The target was cyclic pyranopterin monophosphate synthase, a bacterial enzyme of molybdenum cofactor biosynthesis. Its site was a mostly helical surface with both nonpolar and charged side chains.

Target sequence: MSKLTHINQNGNAHMVDVSGKAITTRTASAVGYVSMQAETLQLIVDGGHKKGDVFATARIAGIQAAKKCADLIPLCHPLALTSIRVELTPNIELQRVDIETFCKLDGKTGVEMEALTAASVTALTLYDMCKAVDKTMEISGIKVSEKRGGKSDW

The starting design was a 64-residue minibinder that met the site with two helices: SYLEWLERNLEFVEKLKEDFMQMIEEENPDGEVSEDDEEILEEIEEIIENIEEELEEEEEEESQ

Backbone model:
Amino acid sequence: MSKLTHINQNGNAHMVDVSGKAITTRTASAVGYVSMQAETLQLIVDGGHKKGDVFATARIAGIQAAKKCADLIPLCHPLALTSIRVELTPNIELQRVDIETFCKLDGKTGVEMEALTAASVTALTLYDMCKAVDKTMEISGIKVSEKRGGKSDW
Amino acid sequence: SYLEWLERNLEFVEKLKEDFMQMIEEENPDGEVSEDDEEILEEIEEIIENIEEELEEEEEEESQ
């Protein structure tokens, strides 16, 4: 017997809040970077397309992490993401690999945690694959860069 | 060595494939796999093939 909700008052404004939870397009982007020695970065760039595929492997690990976010973050619920993108860009001038992630769903829940998780695991994967040649790497700058489609965009 | 680095990366990607397939099975017990997940599996297979090709090339260079 489920009769927990009684509308005893004319709560039309509150009904708009419930109706405002209709399915919307929700997106979020996150960023981060992995700093490394110039020699390490050059090694990754030289091997990235045909030798080792470190960037492609880290990208896919980040995509998987976005899908598993609810398994890692206790307050996250499983979500059916409709789009997940992960991009790694070598930045020779700053001696780092820049990471950008994007998550999208049509639903009622924001996806910033999924984007953050994807960025974090992408960075961890890059670190783990390269740690044999560079023990000085740092994972830094992980943050939400954009969030859309919810009650509060930021 | 570069050969050892390639062998470690291959092991990593093969494990990633196993984990990804298990995740899909747990999320879709009725066997429906999204087009996006199938595309990711194809990408994983391409990465494996590329590493295996590089391993063959690297082993030939060491045999000279």
């Amino acid at each position: 017997m489920s009769k927990l909700t009684h509308i005893n008052q004319n709560g039309n404004a509150h009904m708009v809040d419930v109706s405002g939870k209709a399915i919307t397009t929700r997106t979020a982007s996150a960023v981060g970077y992995v700093s490394m020695q110039a020699e390490t970065l050059q090694l990754i760039v030289d091997g990235g397309h045909k030798k080792g595929d470190v960037f492609a492997t880290a990208r896919i690990a980040g995509i998987q992490a976005a899908k598993k976010c609810a398994d890692l973050i206790p307050l996250c619920h499983p979500l059916a993401l409709t789009s997940i993108r992960v991009e790694l860009t070598p930045n020779i001038e700053l001696q780092r690999v820049d990471i950008e992630t994007f998550c999208k769903l049509d639903g009622k829940t924001g996806v910033e945690m999924e984007a953050l998780t994807a960025a974090s695991v992408t960075a961890l994967t890059l670190y783990d694959m390269c740690k044999a040649v560079d023990k000085t790497m740092e994972i830094s700058g992980i943050k939400v860069s954009e969030k859309r489609g919810g009650k509060s965009d930021w | 060595s570069y050969l050892e680095w390639l062998e470690r990366n291959l092991e990593f990607v093969e494990k990633l494939k196993e984990d990804f397939m298990q995740m899909i099975e747990e999320e879709n017990p009725d066997g429906e796999v999204s087009e996006d997940d199938e595309e990711i599996l194809e990408e994983i297979e391409e990465i494996i093939e590329n590493i295996e090709e590089e391993l063959e090339e690297e082993e030939e260079e060491e045999s000279q």

All structures and binding outcomes described here were predicted by computation, not measured. Each mutant was made from, and compared with, the working design, meaning the best design up to that point.

## Mutant 1: position 16

The first replacement was L to P at position 16, in the binder's first helix, where leucine rested against target I60. The mutant was far inferior by the score and could not be placed reliably on the target. Proline lacks a backbone amide hydrogen and probably disrupted the helix.

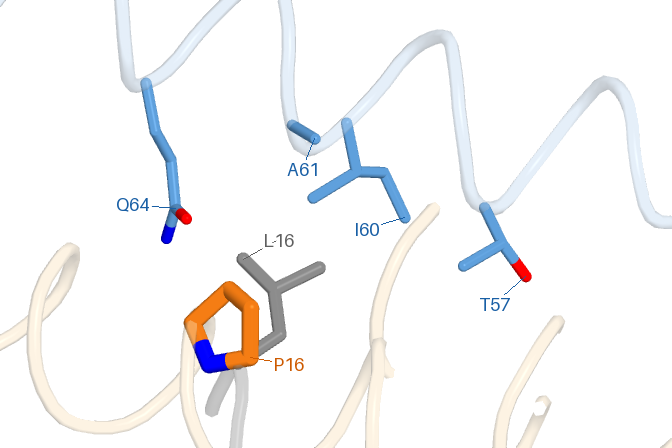
L to P at position 16 near target T57, I60, A61 and Q64, with the old side chain gray, the new one orange and target residues blue. Here and below, any dashes link polar atoms that lie close in one sampled model; some don't hold up in repeat predictions, and the text doesn't count them.

## Mutant 2: position 12

F to L at position 12 removed a first-helix ring that lay against target T57 and T125. By the score this mutant was far superior, and it became the working design. Leucine only grazed target T57, T125, D128 and M129, while binder W5 gained contact with target L43. The replacement may have let the helix settle more favorably.

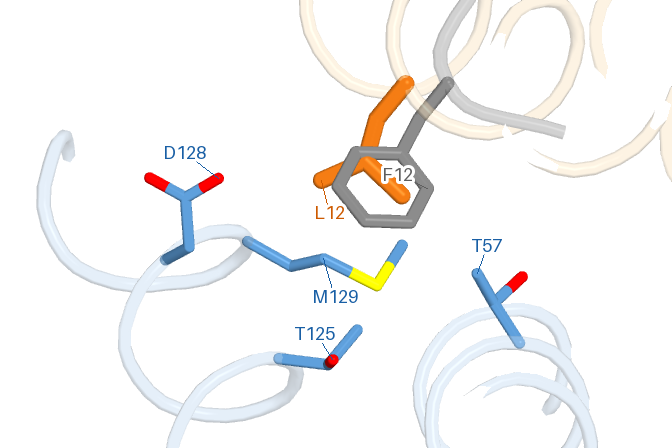
F to L at position 12, with target T57, T125, D128 and M129.

## Mutant 3: positions 19, 20 and 27

The first helix received D to E at position 19, F to V at position 20 and E to R at position 27. D19 had brushed target Q64, F20 had packed against it with a backbone hydrogen bond, and E27 had formed a salt bridge with target K67. The combination proved inferior by the score. E19 grazed target K68, V20 kept the packing without the hydrogen bond, and R27 touched K67 with no salt bridge. Binder M23 and I40 also lost contact with target Q64 and I63, respectively. Any of these losses could have contributed.

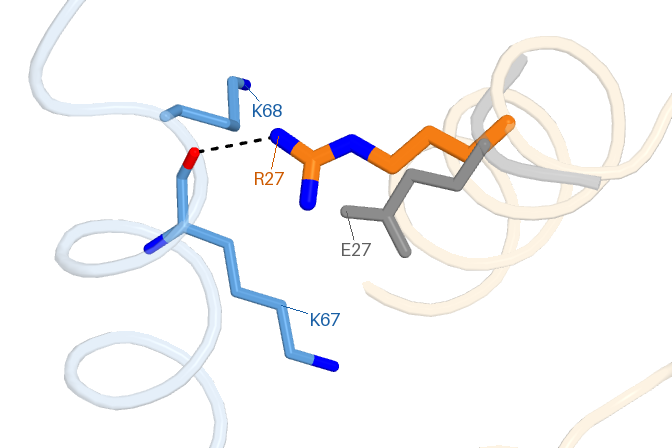
E to R at position 27, with target K67 and K68.

## Mutant 4: position 8

R to Y at position 8 exchanged a first-helix arginine that held target D128 by a salt bridge and a backbone hydrogen bond, but lay near the positive target K131. The result, superior by the score, became the working design. Tyrosine packed against D128 and hydrogen-bonded to it, plausibly preserving a polar link without the repulsion.

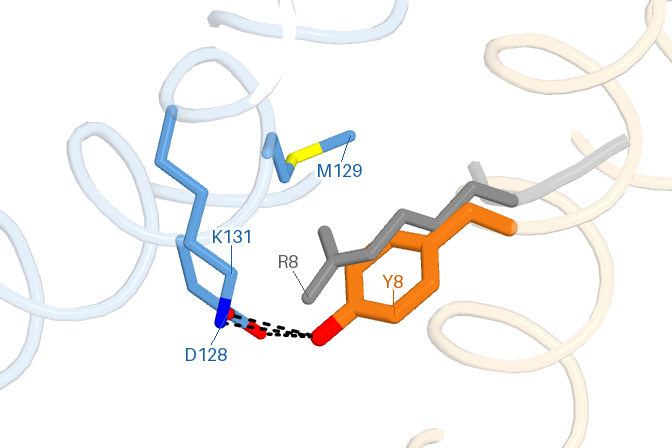
R to Y at position 8, with target D128, M129 and K131.

## Mutant 5: position 5

W to Y at position 5 altered a first-helix residue that contacted target L43 and V54 and hydrogen-bonded to the target M129 backbone. The score was essentially unchanged, so tryptophan stayed. Tyrosine met target L43, C130 and V133, binder Y2 reached target L43, and binder N50 hydrogen-bonded to target D53. Gains and losses apparently balanced.

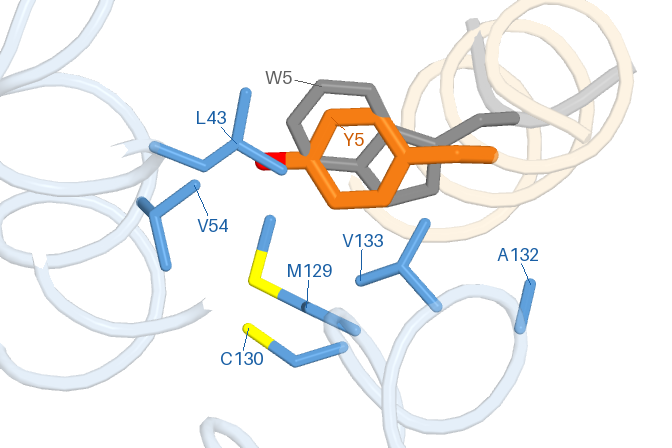
W to Y at position 5, with target L43, V54, M129, C130 and V133.

## Mutant 6: positions 12, 43 and 53

L to K at position 12 accompanied two second-helix replacements, E to D at position 43 and E to D at position 53. In the working design, L12 now lay against target D128 and M129, E43 paired with target R59 and touched I60, and E53 grazed target K50. This mutant was far inferior by the score. K12 formed a salt bridge with target D128, D43 kept only its bridge to R59, and position 53 had no persistent contact. Binder Y8 lost its packing on target D128, and binder F20 its hydrogen bond. Charge at position 12 was a possible cause, though not isolated.

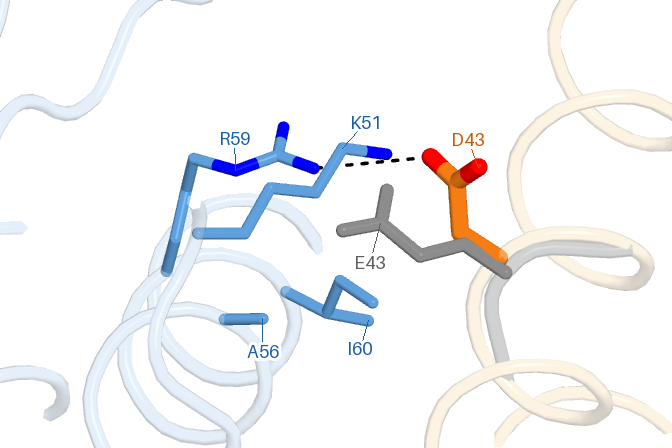
E to D at position 43, with target K51, A56, R59 and I60.

## Mutant 7: position 12

The leucine against target D128 and M129 was replaced alone, L to E at position 12. The score marked this mutant as far inferior. Glutamate put a negative charge beside D128, making repulsion a likely cause. Binder Y8 and D19 gained contacts, but binder W5 lost target V54 and binder F20 lost its hydrogen bond.

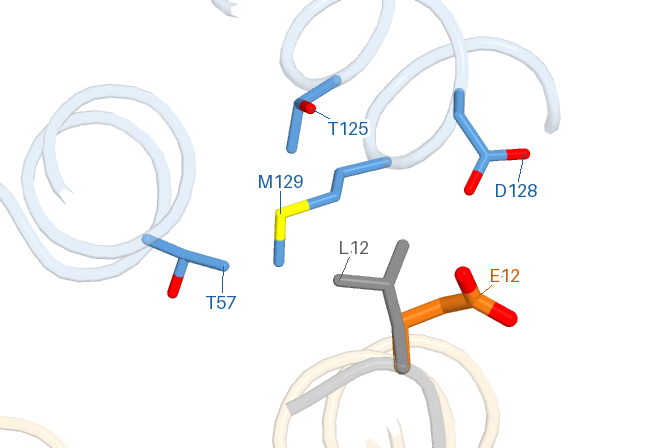
L to E at position 12, with target T57, T125, D128 and M129.

## Mutant 8: position 16

L to I at position 16 reshaped a side chain seated on target I60 and A61. The outcome was far inferior by the score. Isoleucine only skimmed target T57, I60, A61 and Q64, and binder F20 lost its hydrogen bond. Branching nearer the backbone probably spoiled a close fit, suggesting that nonpolar character alone was insufficient.

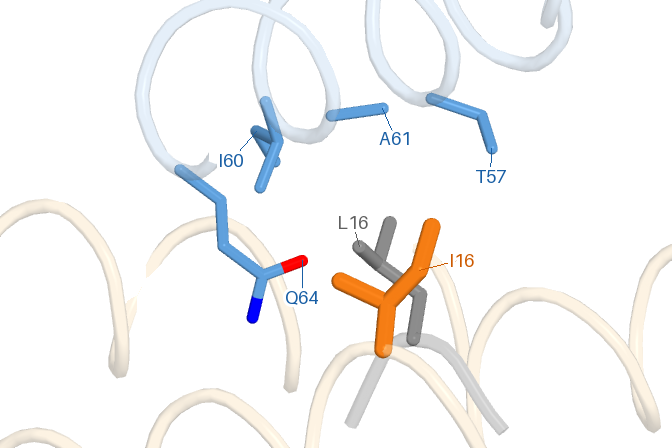
L to I at position 16, with target T57, I60, A61 and Q64.

## Mutant 9: position 47

In the second helix, I to L at position 47 changed a residue nestled against target D53 and A56. By the score, the mutant was inferior. Leucine retained only A56, which suggested that contact with target D53 mattered.

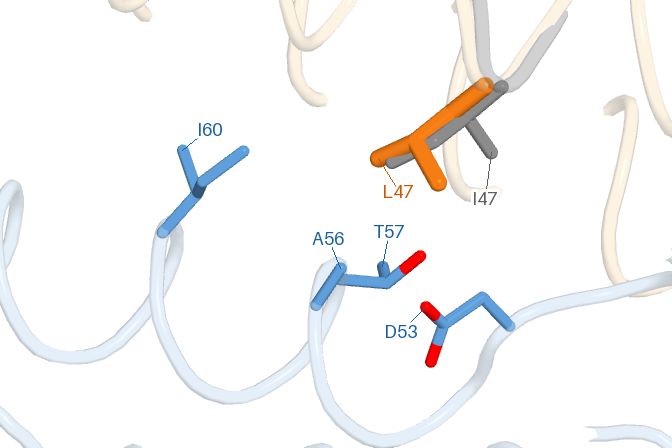
I to L at position 47, with target D53, A56, T57 and I60.

## Mutant 10: position 8

Y to L at position 8 removed the side chain that packed against and hydrogen-bonded to target D128. This gave a design far inferior by the score. Leucine merely brushed target A132, and losing both links to D128 was the likely cost.

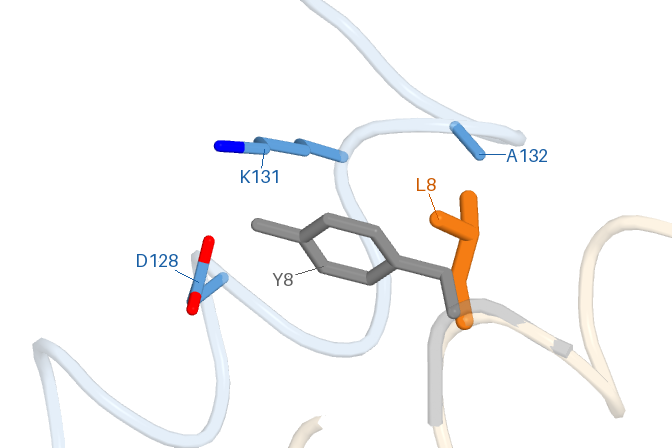
Y to L at position 8, with target D128, K131 and A132.

## Mutant 11: position 9

N to M at position 9 lengthened a first-helix side chain touching target M129. Neither superior nor inferior by the score, the mutant was not retained. Methionine added contact with target G52, perhaps offset by binder V13 losing target T57 and binder F20 losing its hydrogen bond.

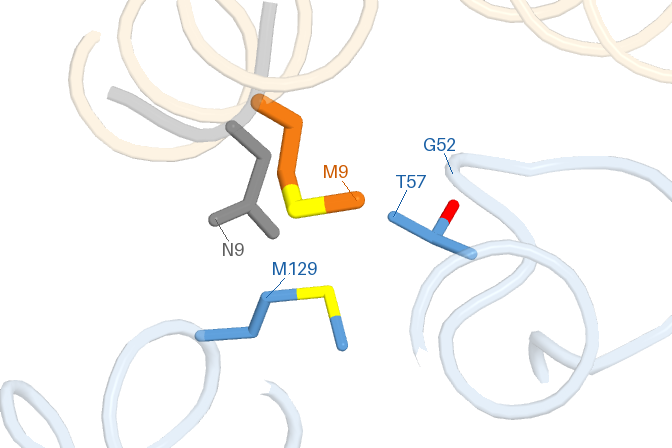
N to M at position 9, with target G52, T57 and M129.

## Mutant 12: positions 12, 47 and 51

This mutant combined L to W at position 12, I to V at position 47 and I to Y at position 51. L12 had contacted target D128 and M129, I47 had contacted target D53 and A56, and I51 had grazed D53. The score stayed about level, and the working design stood. W12 met target T57, A61, T125 and M129 and hydrogen-bonded to D128, while V47 and Y51 both lay against target D53. Binder W5 traded target V54 for V133. Opposing effects may have cancelled, but a large ring at position 12 was tolerated in this setting.

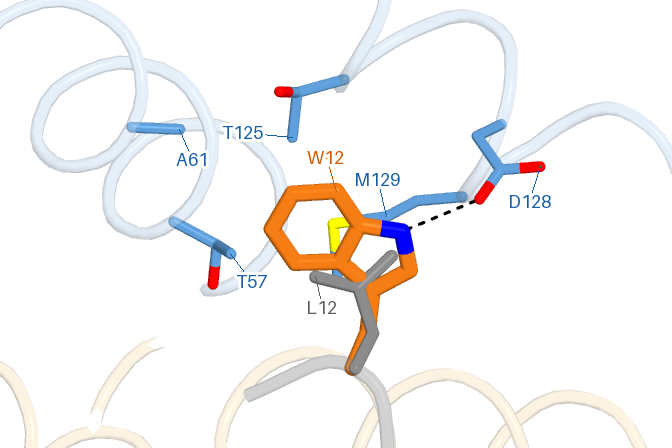
L to W at position 12, with target T57, A61, T125, D128 and M129.

## Mutant 13: positions 7, 8 and 54

The replacements were E to Q at position 7, Y to H at position 8 and E to A at position 54. E7 had no persistent contact, Y8 held target D128, and E54 brushed target K51. The mutant was comparable by the score and was set aside. Q7 and A54 made no lasting contact, and binder W5 gained target V133. Histidine packed against target D128 and hydrogen-bonded to its side chain and backbone, suggesting that another polar ring could serve here.

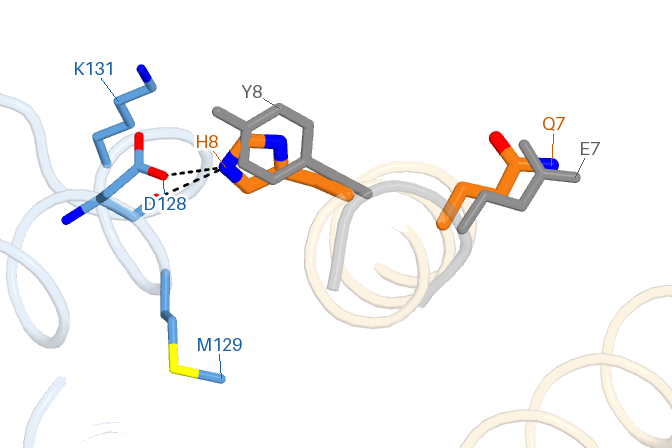
Y to H at position 8 and E to Q at position 7, with target D128, M129 and K131.

## Mutant 14: positions 43, 51 and 54

The second helix received E to L at position 43, I to V at position 51 and E to D at position 54. E43 had paired with target R59 and touched I60, while I51 and E54 had grazed target D53 and K51, respectively. The set was inferior by the score. The new leucine kept only I60, V51 still grazed D53, and D54 met target K50 but approached the like-charged D53. The lost salt bridge, the repulsion or both may have been responsible.

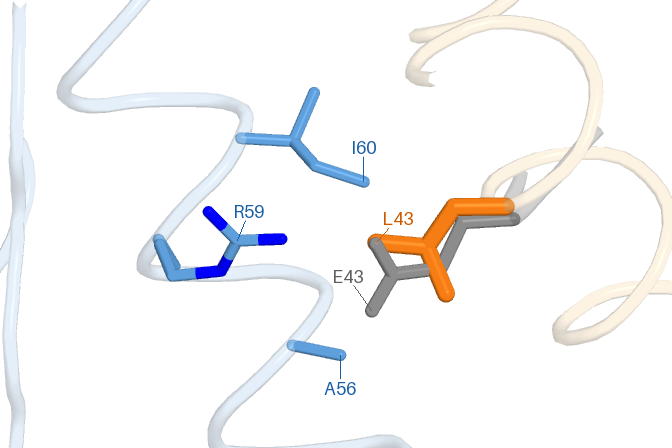
E to L at position 43, with target A56, R59 and I60.

## Mutant 15: position 55

L to V at position 55 affected a second-helix residue without lasting target contact. The score hardly moved, and leucine was kept. Valine also stayed off the interface, which probably explained the result.

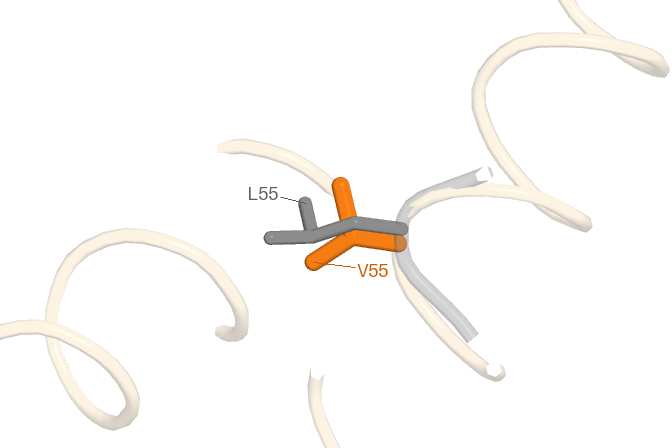
L to V at position 55, with no target residue near enough to draw.

## Mutant 16: position 47

I to S at position 47 replaced the side chain lying against target D53 and A56. Relative to the working design, the mutant was far inferior by the score. Serine made only glancing contact with target D53 and T57, and was probably too small and polar to fill the space.

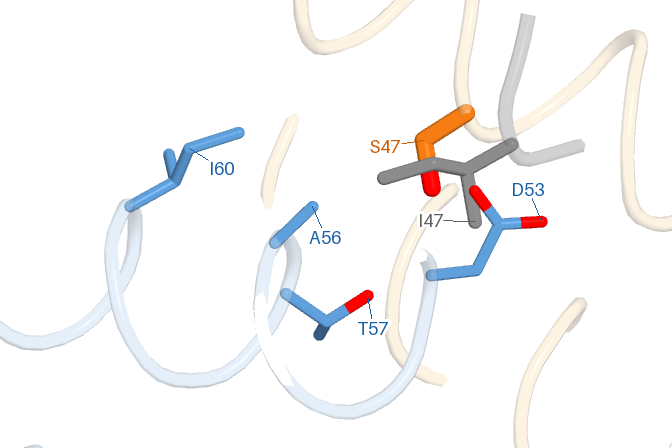
I to S at position 47, with target D53, A56, T57 and I60.

## Mutant 17: position 16

L to N at position 16 put an amide where leucine met target I60 and A61. Far inferior by the score, this mutant had no reliable placement on the target. Asparagine is close to leucine in size, so its polarity or weaker helix preference was the likely problem.

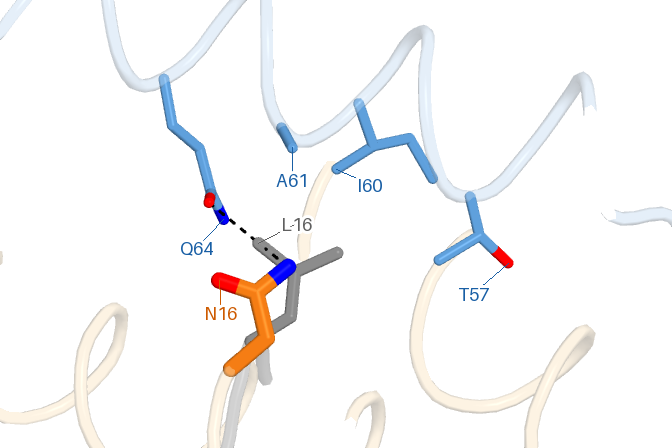
L to N at position 16, with target T57, I60, A61 and Q64.

## Mutant 18: positions 5, 20 and 44

W to Y at position 5 was combined with F to Y at position 20 and I to L at position 44. W5 had engaged target L43, V54 and M129, F20 target Q64, and the second-helix I44 target I60. The mutant was superior by the score and became the working design. Y5 lay against target L43, M129, C130 and V133. Y20 kept its links to target Q64, adding contact with I60 and a hydrogen bond to K67, while L44 stayed on target I60. Binder Y2, Y8 and N50 gained contacts with target L43, K131 and D53, respectively. Because Y5 alone had made little difference, the gain probably required one or both of the other replacements.

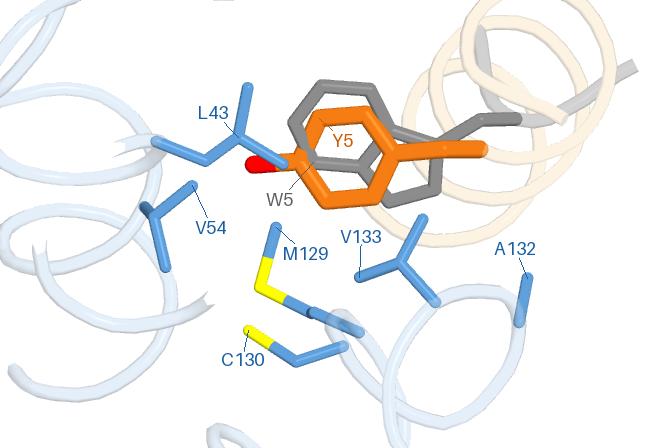
W to Y at position 5, with target L43, V54, M129, C130 and V133.

## The resulting design

Mutant 18 was the best overall, far superior to the start by the score and with a confidently predicted interface. It differed from the start by Y5, Y8, L12, Y20 and L44.

Final sequence: SYLEYLEYNLELVEKLKEDYMQMIEEENPDGEVSEDDEEILEELEEIIENIEEELEEEEEEESQ

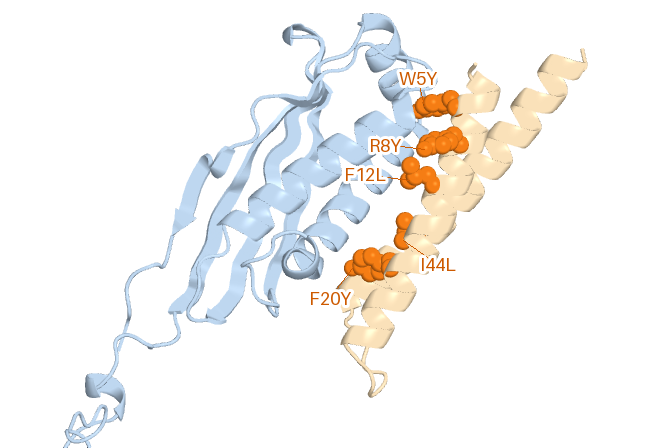
The final complex, with the target pale blue, the binder pale orange and side chains that differ from the start as orange spheres.

On the binder's first helix, the predictions favored leucine at position 16 against target I60 and A61, an uncharged residue such as leucine at position 12 beside target D128 and M129, and a hydrogen-bonding ring at position 8 against D128. Aromatic residues at positions 5 and 20 flanked this core, with tyrosines favored in combination with binder L44. On the second helix, they favored isoleucine at position 47 against target D53 and A56 and, less certainly, glutamate at position 43 opposite target R59. They disfavored proline, isoleucine or asparagine at position 16, charge or phenylalanine at position 12, leucine or arginine at position 8, and serine or leucine at position 47.